Designing a minibinder for an ECF sigma factor

The target is an RNA polymerase sigma-24 subunit of the ECF subfamily, from Chitinophagaceae. Sigma factors direct bacterial RNA polymerase to promoters.

Target sequence: MDFQQLSDAALLQSIRGDDATAFKVLYDRYWESLYLKACKRVDKDEAKDMVQEVMTTLWRRRNDIVVHEDGQIGRYLHTAIKYRVISHYAYLSNEIPNTDLFTALNSQEVANNLEAKELSELLEQEINRLPARMQQIFRMSREDDFSIADIARQLNLSEQTIKNQLTEALRRIRESIKQKDYGDWVFLLILLYYSSH

The site is largely helical, with aromatic and aliphatic side chains lying among charged ones. Facing it is an 83-residue minibinder with four helices.

Starting binder: MTEKERKEEIRQLILKAASKLNKLSDNGDDDDIQRRIIKALAFIIAIAKKAGVKDAAKQVAKDTVKNADGDEVVDDDIDDFVF

Computed backbone of the complex, before any changes:
């Protein structure tokens, strides 16, 4: 019996019997398409890790996955890759500021949207309410993309002073937004993500 | 405004922003722009999780996966893949 000619459902049934050869056949069927899909969004080493994780998860859950139709395993694996890409970037967003939201929302189609203009105007009003030096430092960091070290050098201040000013600026903007109806702290976080570009 | 009302407003803002981003990805031809959009959607998901509106985070993730290729979601339990 040649495993390579079996349907995905038949392979999964052998895999449930702990047949590693059947698992390798299924892996060989799908790894390249999964890898290529992941490579469109992440680098090659990350894509390899994602493919391994998805296939390992399928092996671990082999007795829990129910397959009723042809092609269902392939759709499951491709869906799992898409979720792994999202999870990867959601994890990175928690650790490092990401300005791609601002860039995407400032595309020609989004920049002409009235709601995007209203959001930008709100943030601008809150920045304008900051004390002059704090506003200058905030704009240098968020709009001009200067590092803390560069700002400190340019203004002849310590890096700790720049860090303290940026932290206080964010605190003040959050407090002001909280006191207004709508556009609470989540809205502020999205807008500050814009400005970190 | 009550905590429940605040969470509902946050939920609606998250879903609205995600909907706009998913529409921009429709028929997108530039991989760099598509990469930027998926990163922005992931950021919105992270914000929704921190805000305690995990149902919105799950909805954004589901819509993002469905919109990208039009594929059916095989399993609605996305916690294994995202959360």
């Amino acid at each position: 019996m040649d495993f390579q000619q079996l349907s995905d459902a038949a392979l999964l049934q052998s895999i449930r019997g702990d047949d590693a050869t059947a698992f390798k056949v299924l892996y060989d069927r799908y790894w390249e398409s999964l890898y290529l899909k992941a490579c469109k969004r992440v680098d090659k080493d990350e894509a390899k890790d994602m493919v391994q994780e998805v296939m390992t998860t399928l092996w671990r859950r082999r007795n829990d996955i129910v397959v009723h139709e042809d092609g269902q395993i392939g759709r499951y694996l491709h869906t799992a890759i898409k979720y792994r890409v999202i999870s990867h970037y959601a994890y990175l967003s928690n650790e490092i500021p990401n300005t791609d939201l601002f860039t995407a929302l400032n595309s020609q189609e989004v920049a002409n949207n009235l709601e995007a203009k209203e959001l930008s105007e709100l943030l601008e009003q809150e920045i304008n309410r900051l004390p002059a030096r704090m506003q200058q430092i905030f704009r240098m960091s968020r709009e001009d993309d200067f590092s803390i070290a560069d700002i400190a050098r340019q203004l002849n201040l310590s890096e700790q002073t720049i860090k303290n000013q940026l932290t206080e600026a964010l605190r003040r903007i959050r407090e002001s937004i909280k006191q207004k109806d709508y556009g609470d702290w989540v809205f502020l976080l999205i807008l500050l993500y814009y400005s970190s570009h | 405004m009550t905590e429940k009302e605040r969470k509902e407003e946050i939920r609606q803002l998250i879903l609205k922003a995600a909907s706009k981003l998913n529409k921009l990805s429709d028929n997108g031809d530039d991989d760099d722009i598509q990469r930027r959009i998926i990163k922005a959607l992931a950021f919105i998901i992270a914000i929704a999780k921190k805000a305690g509106v995990k149902d919105a985070a799950k909805q954004v993730a589901k819509d993002t996966v469905k919109n990208a290729d039009g594929d059916e979601v095989v399993d609605d339990d996305i916690d294994d893949f995202v959360f």

No affinity measurements support what follows: structures and outcomes alike are computed. Each round makes one or two replacements in the working design, the best variant so far, and is compared with it.

Round 1 pairs Leu21Val with Phe43Tyr. In binder helix 1, Leu21 rests against target Leu105, while Phe43 in helix 2 meets target Ser93 and Leu101. What do a shorter side chain and an added hydroxyl do together?

Prediction: The pair is expected to reduce affinity and is dropped. The variant cannot be placed reliably on the target, and this round alone cannot tell the two effects apart.

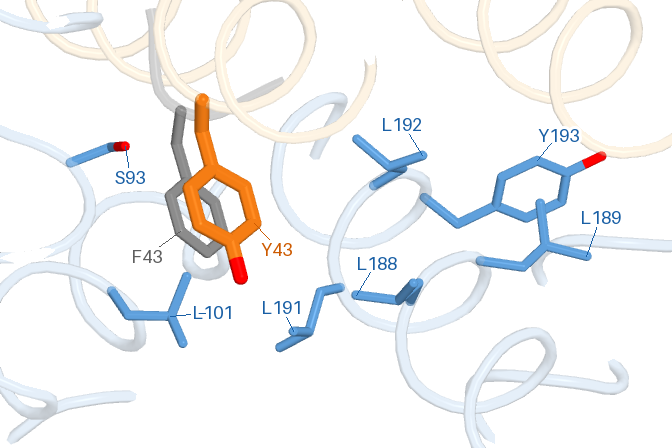
Phe43Tyr, with the old side chain gray, the new one orange, and target residues including Ser93 and Leu101 blue. Dashes in these pictures mark polar contacts in a single prediction; the text follows the consensus of the predictions, so the two can differ.

Round 2 tries Leu24Pro in helix 1, where the leucine only grazes target Ala104 and Ser107. How does proline fare here?

Prediction: It comes out behind in the prediction, with no dependable binding geometry. Proline lacks a backbone amide hydrogen and may disturb the helix.

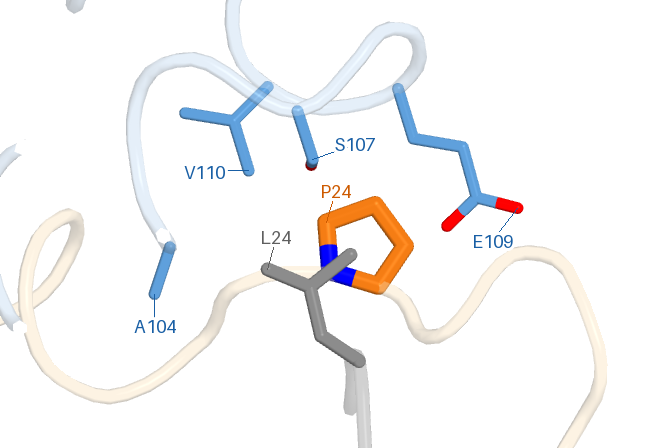
Leu24Pro beside target Ala104 and Ser107.

Round 3 makes Val65Met in helix 3. The valine lies against target Lys82 and Tyr83. What happens with a longer, more flexible side chain?

Prediction: Methionine is predicted to destabilize the complex. No clear arrangement emerges, perhaps because the space suits only a compact residue.

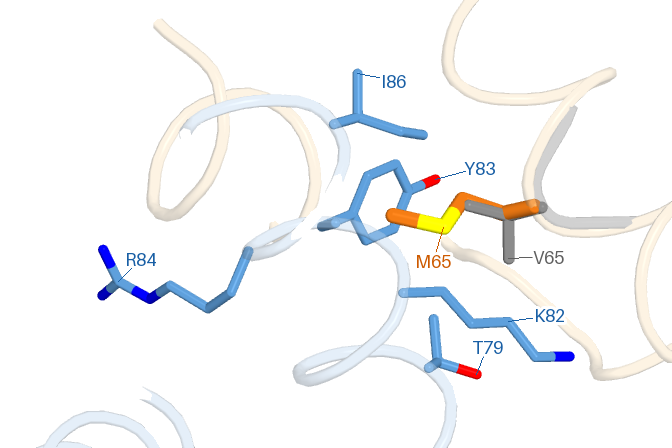
Val65Met near target Lys82, Tyr83 and Ile86.

Round 4 takes Leu21Val by itself, shortening the side chain that touches target Leu105. What does it do alone?

Prediction: Expected affinity is about unchanged, and Leu21 stays. The binder shifts, leaving the valine without a consistent partner. This suggests that Phe43Tyr, alone or in combination, accounts for the loss in round 1.

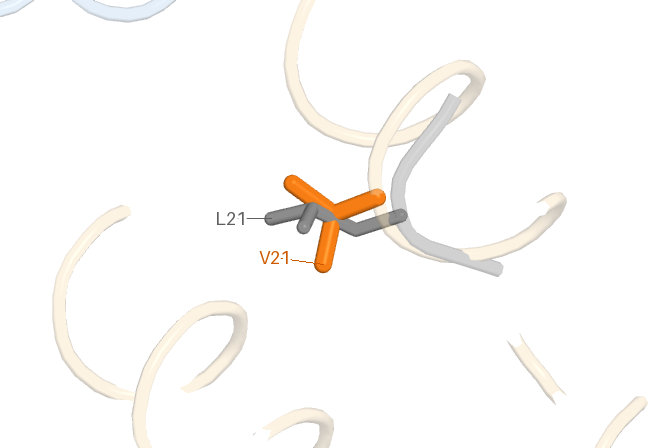
Leu21Val, with no target residue close enough to be drawn.

Round 5 brings Gln34Trp to helix 2, where the glutamine just brushes target Arg41. How does a large aromatic ring compare?

Prediction: The replacement is computed to be unfavorable, and the binder's placement becomes uncertain. Tryptophan can stack with arginine, but its bulk may not fit here.

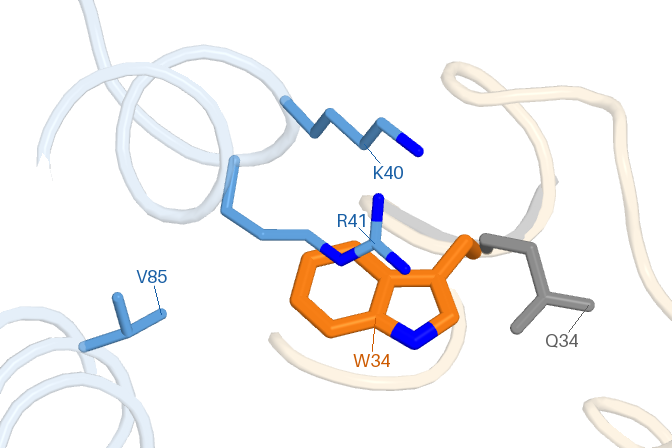
Gln34Trp near target Lys40, Arg41 and Val85.

Round 6 combines Lys39Glu and Ala46Leu in helix 2. Lys39 leans on target Tyr89, and Ala46 on target Ala90. What follows from reversing a charge while enlarging a small residue?

Prediction: Together they are expected to reduce affinity. There are no trustworthy new contacts to inspect, and either replacement could be responsible.

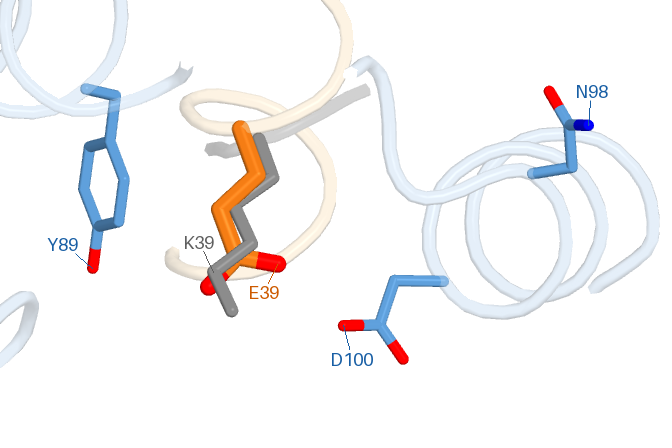
Lys39Glu with target Tyr89, Asn98 and Asp100.

Round 7 tests Lys39Tyr alone. How does a ring compare with the lysine that lies along target Tyr89?

Prediction: Tyrosine comes out behind in the prediction, without a well-defined complex. Both variants at this position remove a flexible, positive side chain, which may suit the target's Tyr89 ring and nearby Asp100.

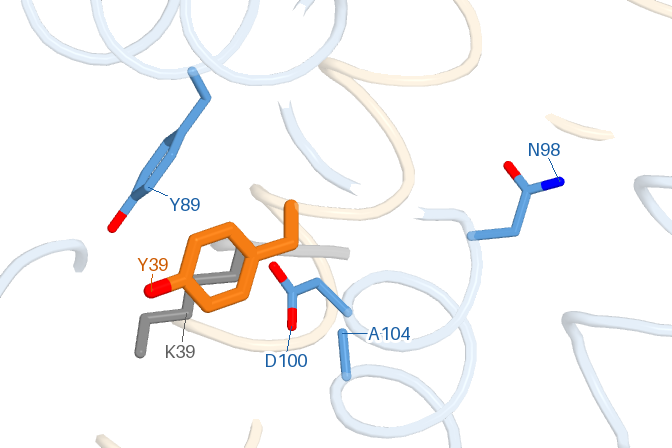
Lys39Tyr among target Tyr89, Asp100 and Ala104.

Round 8 makes Leu24Lys, at the light helix 1 contact with target Ala104 and Ser107. What does a charged residue that readily forms helices do here?

Prediction: Lysine is predicted to destabilize the complex, and no reliable placement results. Since both lysine and proline lose ground, leucine's nonpolar bulk may matter as well as its fit in a helix.

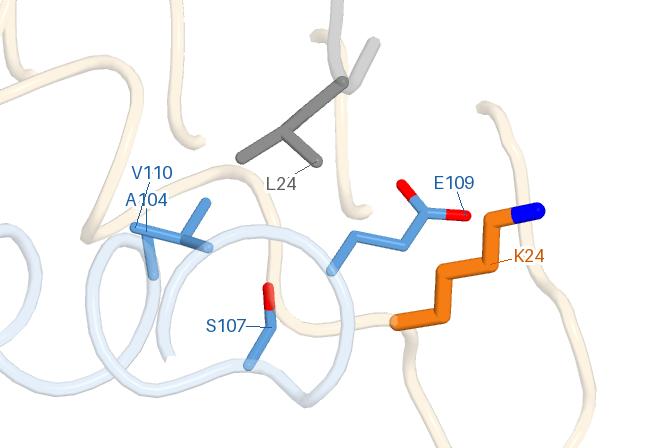
Leu24Lys near target Ala104, Ser107 and Glu109.

Round 9 applies Arg36Asp and Phe81Tyr to what is still the starting sequence. Arg36 in helix 2 forms a salt bridge with target Asp100, and Phe81 in helix 4 sits among target Tyr76, Ala80 and Tyr83. What comes of a charge reversal and a new hydroxyl?

Prediction: The pair is expected to enhance affinity greatly, and both enter the working design. The binder shifts, and its Asp36 pairs with target Arg174 and touches Phe187. Binder Tyr81 hydrogen-bonds to target Tyr76, contacts Ala80, Tyr83 and Arg84, and makes a backbone hydrogen bond to Ser87. Helix 1 also gains contact with target Tyr194 and Ser195. The new polar pairings may favor this altered seating, though neither replacement can be credited alone.

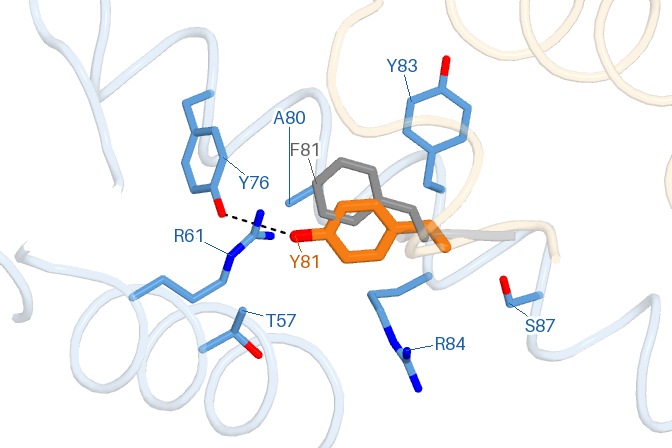
Phe81Tyr among target Tyr76, Ala80, Tyr83 and Arg84.

Round 10 joins Ile44Gln with Val73Ile. Ile44 in helix 2 now touches target Leu192, while Val73, in a loop, touches target Tyr83. What if one becomes polar and the other grows?

Prediction: The variant is computed to be strongly unfavorable and is set aside, its position on the target unresolved. Putting an amide against leucine is a plausible cost, but the loop replacement may contribute.

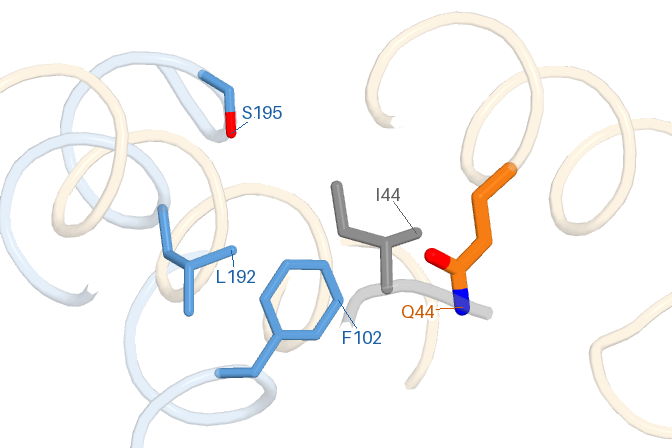
Ile44Gln beside target Phe102, Leu192 and Ser195.

Round 11 tries Lys20Gln in helix 1. The lysine hydrogen-bonds to the backbone of target Ser141 and lies against Tyr194 and Ser195. How does a neutral amide compare?

Prediction: Glutamine is expected to reduce affinity, so lysine stays. Of those partners only Ser195 remains, suggesting that glutamine cannot reproduce lysine's polar contact.

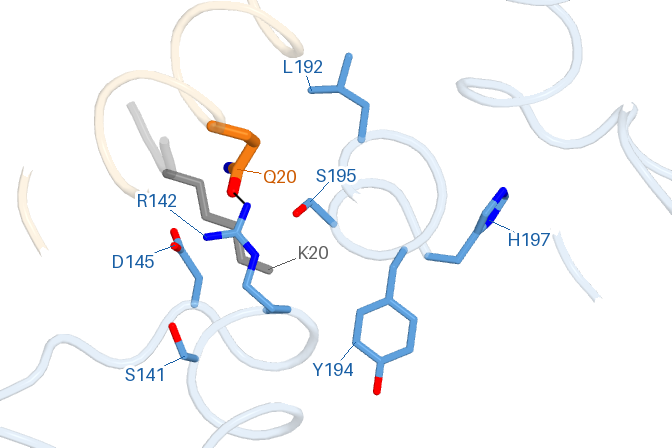
Lys20Gln near target Ser141, Tyr194 and Ser195.

Round 12 places Gly28Val in the loop after helix 1, where glycine has only a faint contact with target Lys40. What does adding a side chain do?

Prediction: Valine is predicted to stabilize the complex and is carried forward. It settles against target Leu166 and Thr167, probably burying surface that glycine cannot. Elsewhere, binder Lys16 and Lys20 gain salt bridges to target Asp144, while some other contacts lapse.

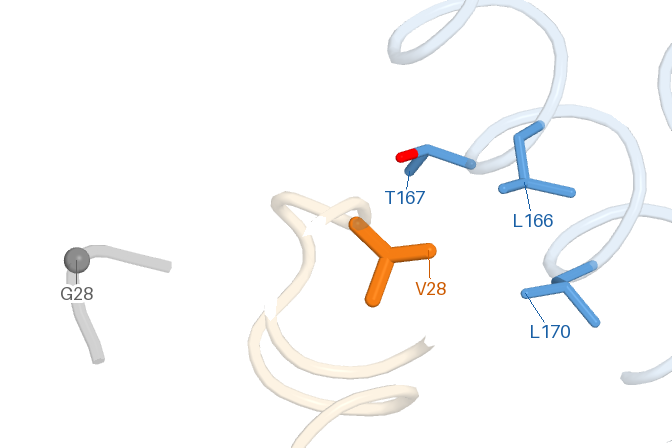
Gly28Val with target Leu166, Thr167 and Leu170.

Round 13 couples Ala46Val with Asp76Ile. Ala46 in helix 2 now scarcely reaches target Ala90 and Ser93, and loop residue Asp76 skims target Arg61. How do two branched, nonpolar side chains fare?

Prediction: They come out ahead in the prediction, and both are kept. Val46 rests on target Ala90, and Ile76 nestles among target Tyr76, Thr79, Ala80 and Tyr83, although binder Tyr81 loses contact with Tyr83. Better nonpolar burial is a likely reason, with each replacement's share unknown.

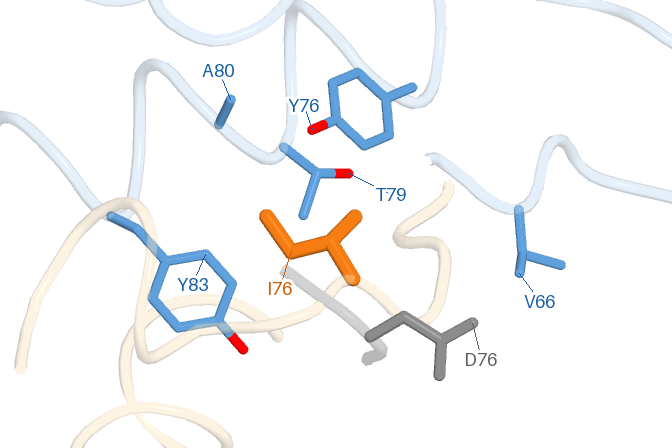
Asp76Ile among target Tyr76, Thr79, Ala80 and Tyr83.

Round 14 makes Lys20His and Ile47Leu. Lys20 now pairs with target Asp144, bonds to the Arg142 backbone and touches Ser195. Ile47 in helix 2 meets target Asn98, Thr99 and Phe102. Which way does the balance move?

Prediction: The computed result is about level, and neither is adopted. His20 hydrogen-bonds to target Asp144 and the Ser195 backbone, while Leu47 retains only target Phe102. Histidine may supply the polar anchoring that glutamine lacks here.

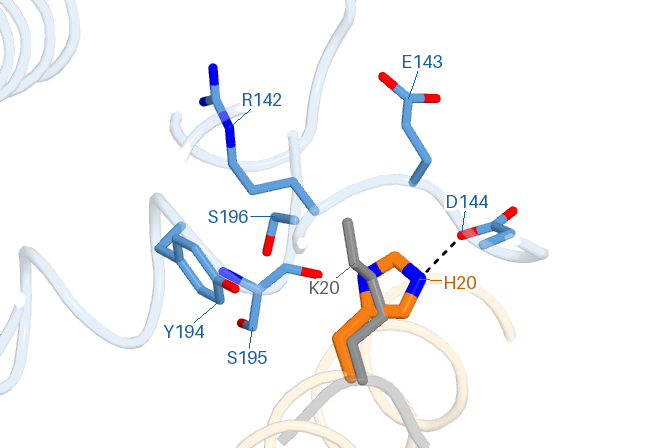
Lys20His near target Arg142, Asp144 and Ser195.

Round 15 combines Arg35Leu and Val73Leu. Arg35 in helix 2 bonds to the backbone of target Lys40 and lies against Arg41, while Val73 now only grazes target Thr79 and Lys82. What do two leucines bring?

Prediction: Expected affinity stays about the same, so the working design stands. Leu35 loses the hydrogen bond but touches target Arg41 and Tyr89, and Leu73 remains peripheral. Gains and losses may roughly cancel.

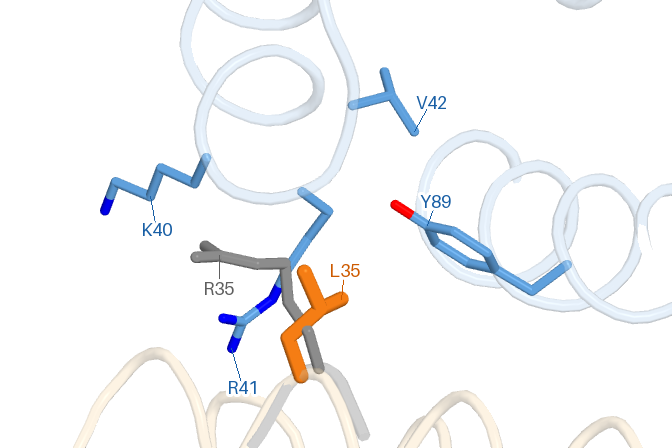
Arg35Leu beside target Lys40, Arg41 and Tyr89.

Round 16 tests Leu24Phe. This helix 1 leucine now sits against target Leu166, Leu170 and Tyr194. How does an aromatic ring fare in that setting?

Prediction: It is computed to be about neutral, and leucine remains. Phe24 keeps target Leu170 and Tyr194 but loses Leu166. That fits a nonpolar preference, although proline and lysine were tried before the binder shifted.

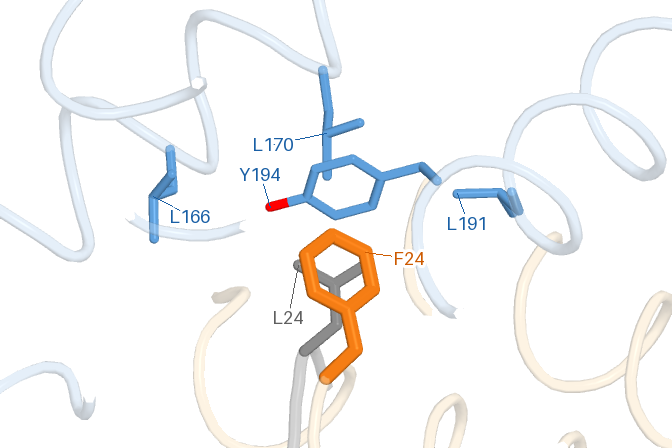
Leu24Phe among target Leu166, Leu170 and Tyr194.

Round 17 introduces Ala68Met in the loop after helix 3, where alanine makes a backbone hydrogen bond to target Lys82. What does a longer side chain do here?

Prediction: Methionine is expected to enhance affinity and joins the working design. It preserves that bond and lies along target Arg41 and Lys82, plausibly covering the nonpolar stems of these charged residues.

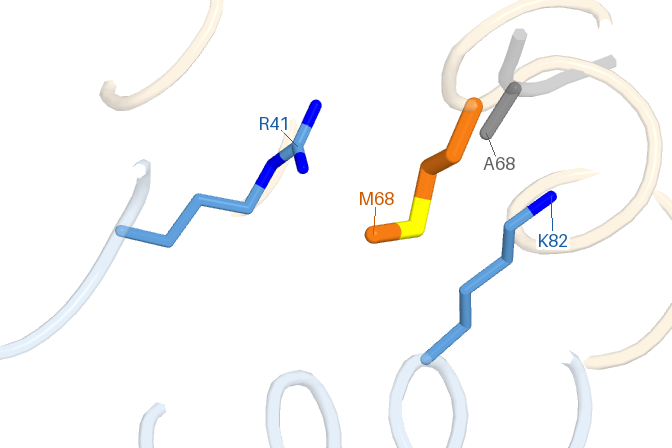
Ala68Met with target Arg41 and Lys82.

The best design in the series carries Gly28Val, Arg36Asp, Ala46Val, Ala68Met, Asp76Ile and Phe81Tyr. It comes out far ahead of the start in the prediction, with a confidently modelled interface.

Final binder: MTEKERKEEIRQLILKAASKLNKLSDNVDDDDIQRDIIKALAFIIVIAKKAGVKDAAKQVAKDTVKNMDGDEVVDIDIDDYVF

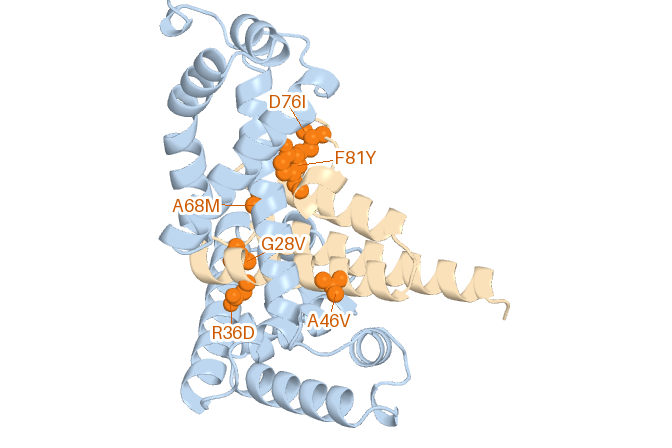
The whole final complex, with the target pale blue, the binder pale orange, and side chains that differ from the start as orange spheres.

What, then, does this target want from a binder? The predictions favor broad nonpolar contact. Binder Val65, Ile76 and Tyr81 cover the target helix running from Tyr76 to Arg84, with Tyr81 adding hydrogen bonds. Binder Phe43, Ile44 and Val46 collectively meet target Ala90, Ser93 and Leu192. Leucine or phenylalanine at binder position 24 and valine at 28 suit the region around target Thr167 and Leu170, and a flexible Met68 suits the stems of target Arg41 and Lys82.

They also favor matched charges: binder Asp36 opposite target Arg174, acidic loop residues 69 and 71 near target Lys37, and lysine, or perhaps histidine, at 20 facing target Asp144. The gains at 36 and 81, and at 46 and 76, are supported only as pairs.

In the settings tried, the predictions disfavor proline or lysine at binder position 24, glutamine at 20, tryptophan at 34, tyrosine at 39 and methionine at 65. Added polarity at 43 or 44 also looks costly, though less certainly. Methionine's opposite outcomes at 65 and 68 suggest that extra nonpolar bulk helps only where the target offers both room and a surface to cover.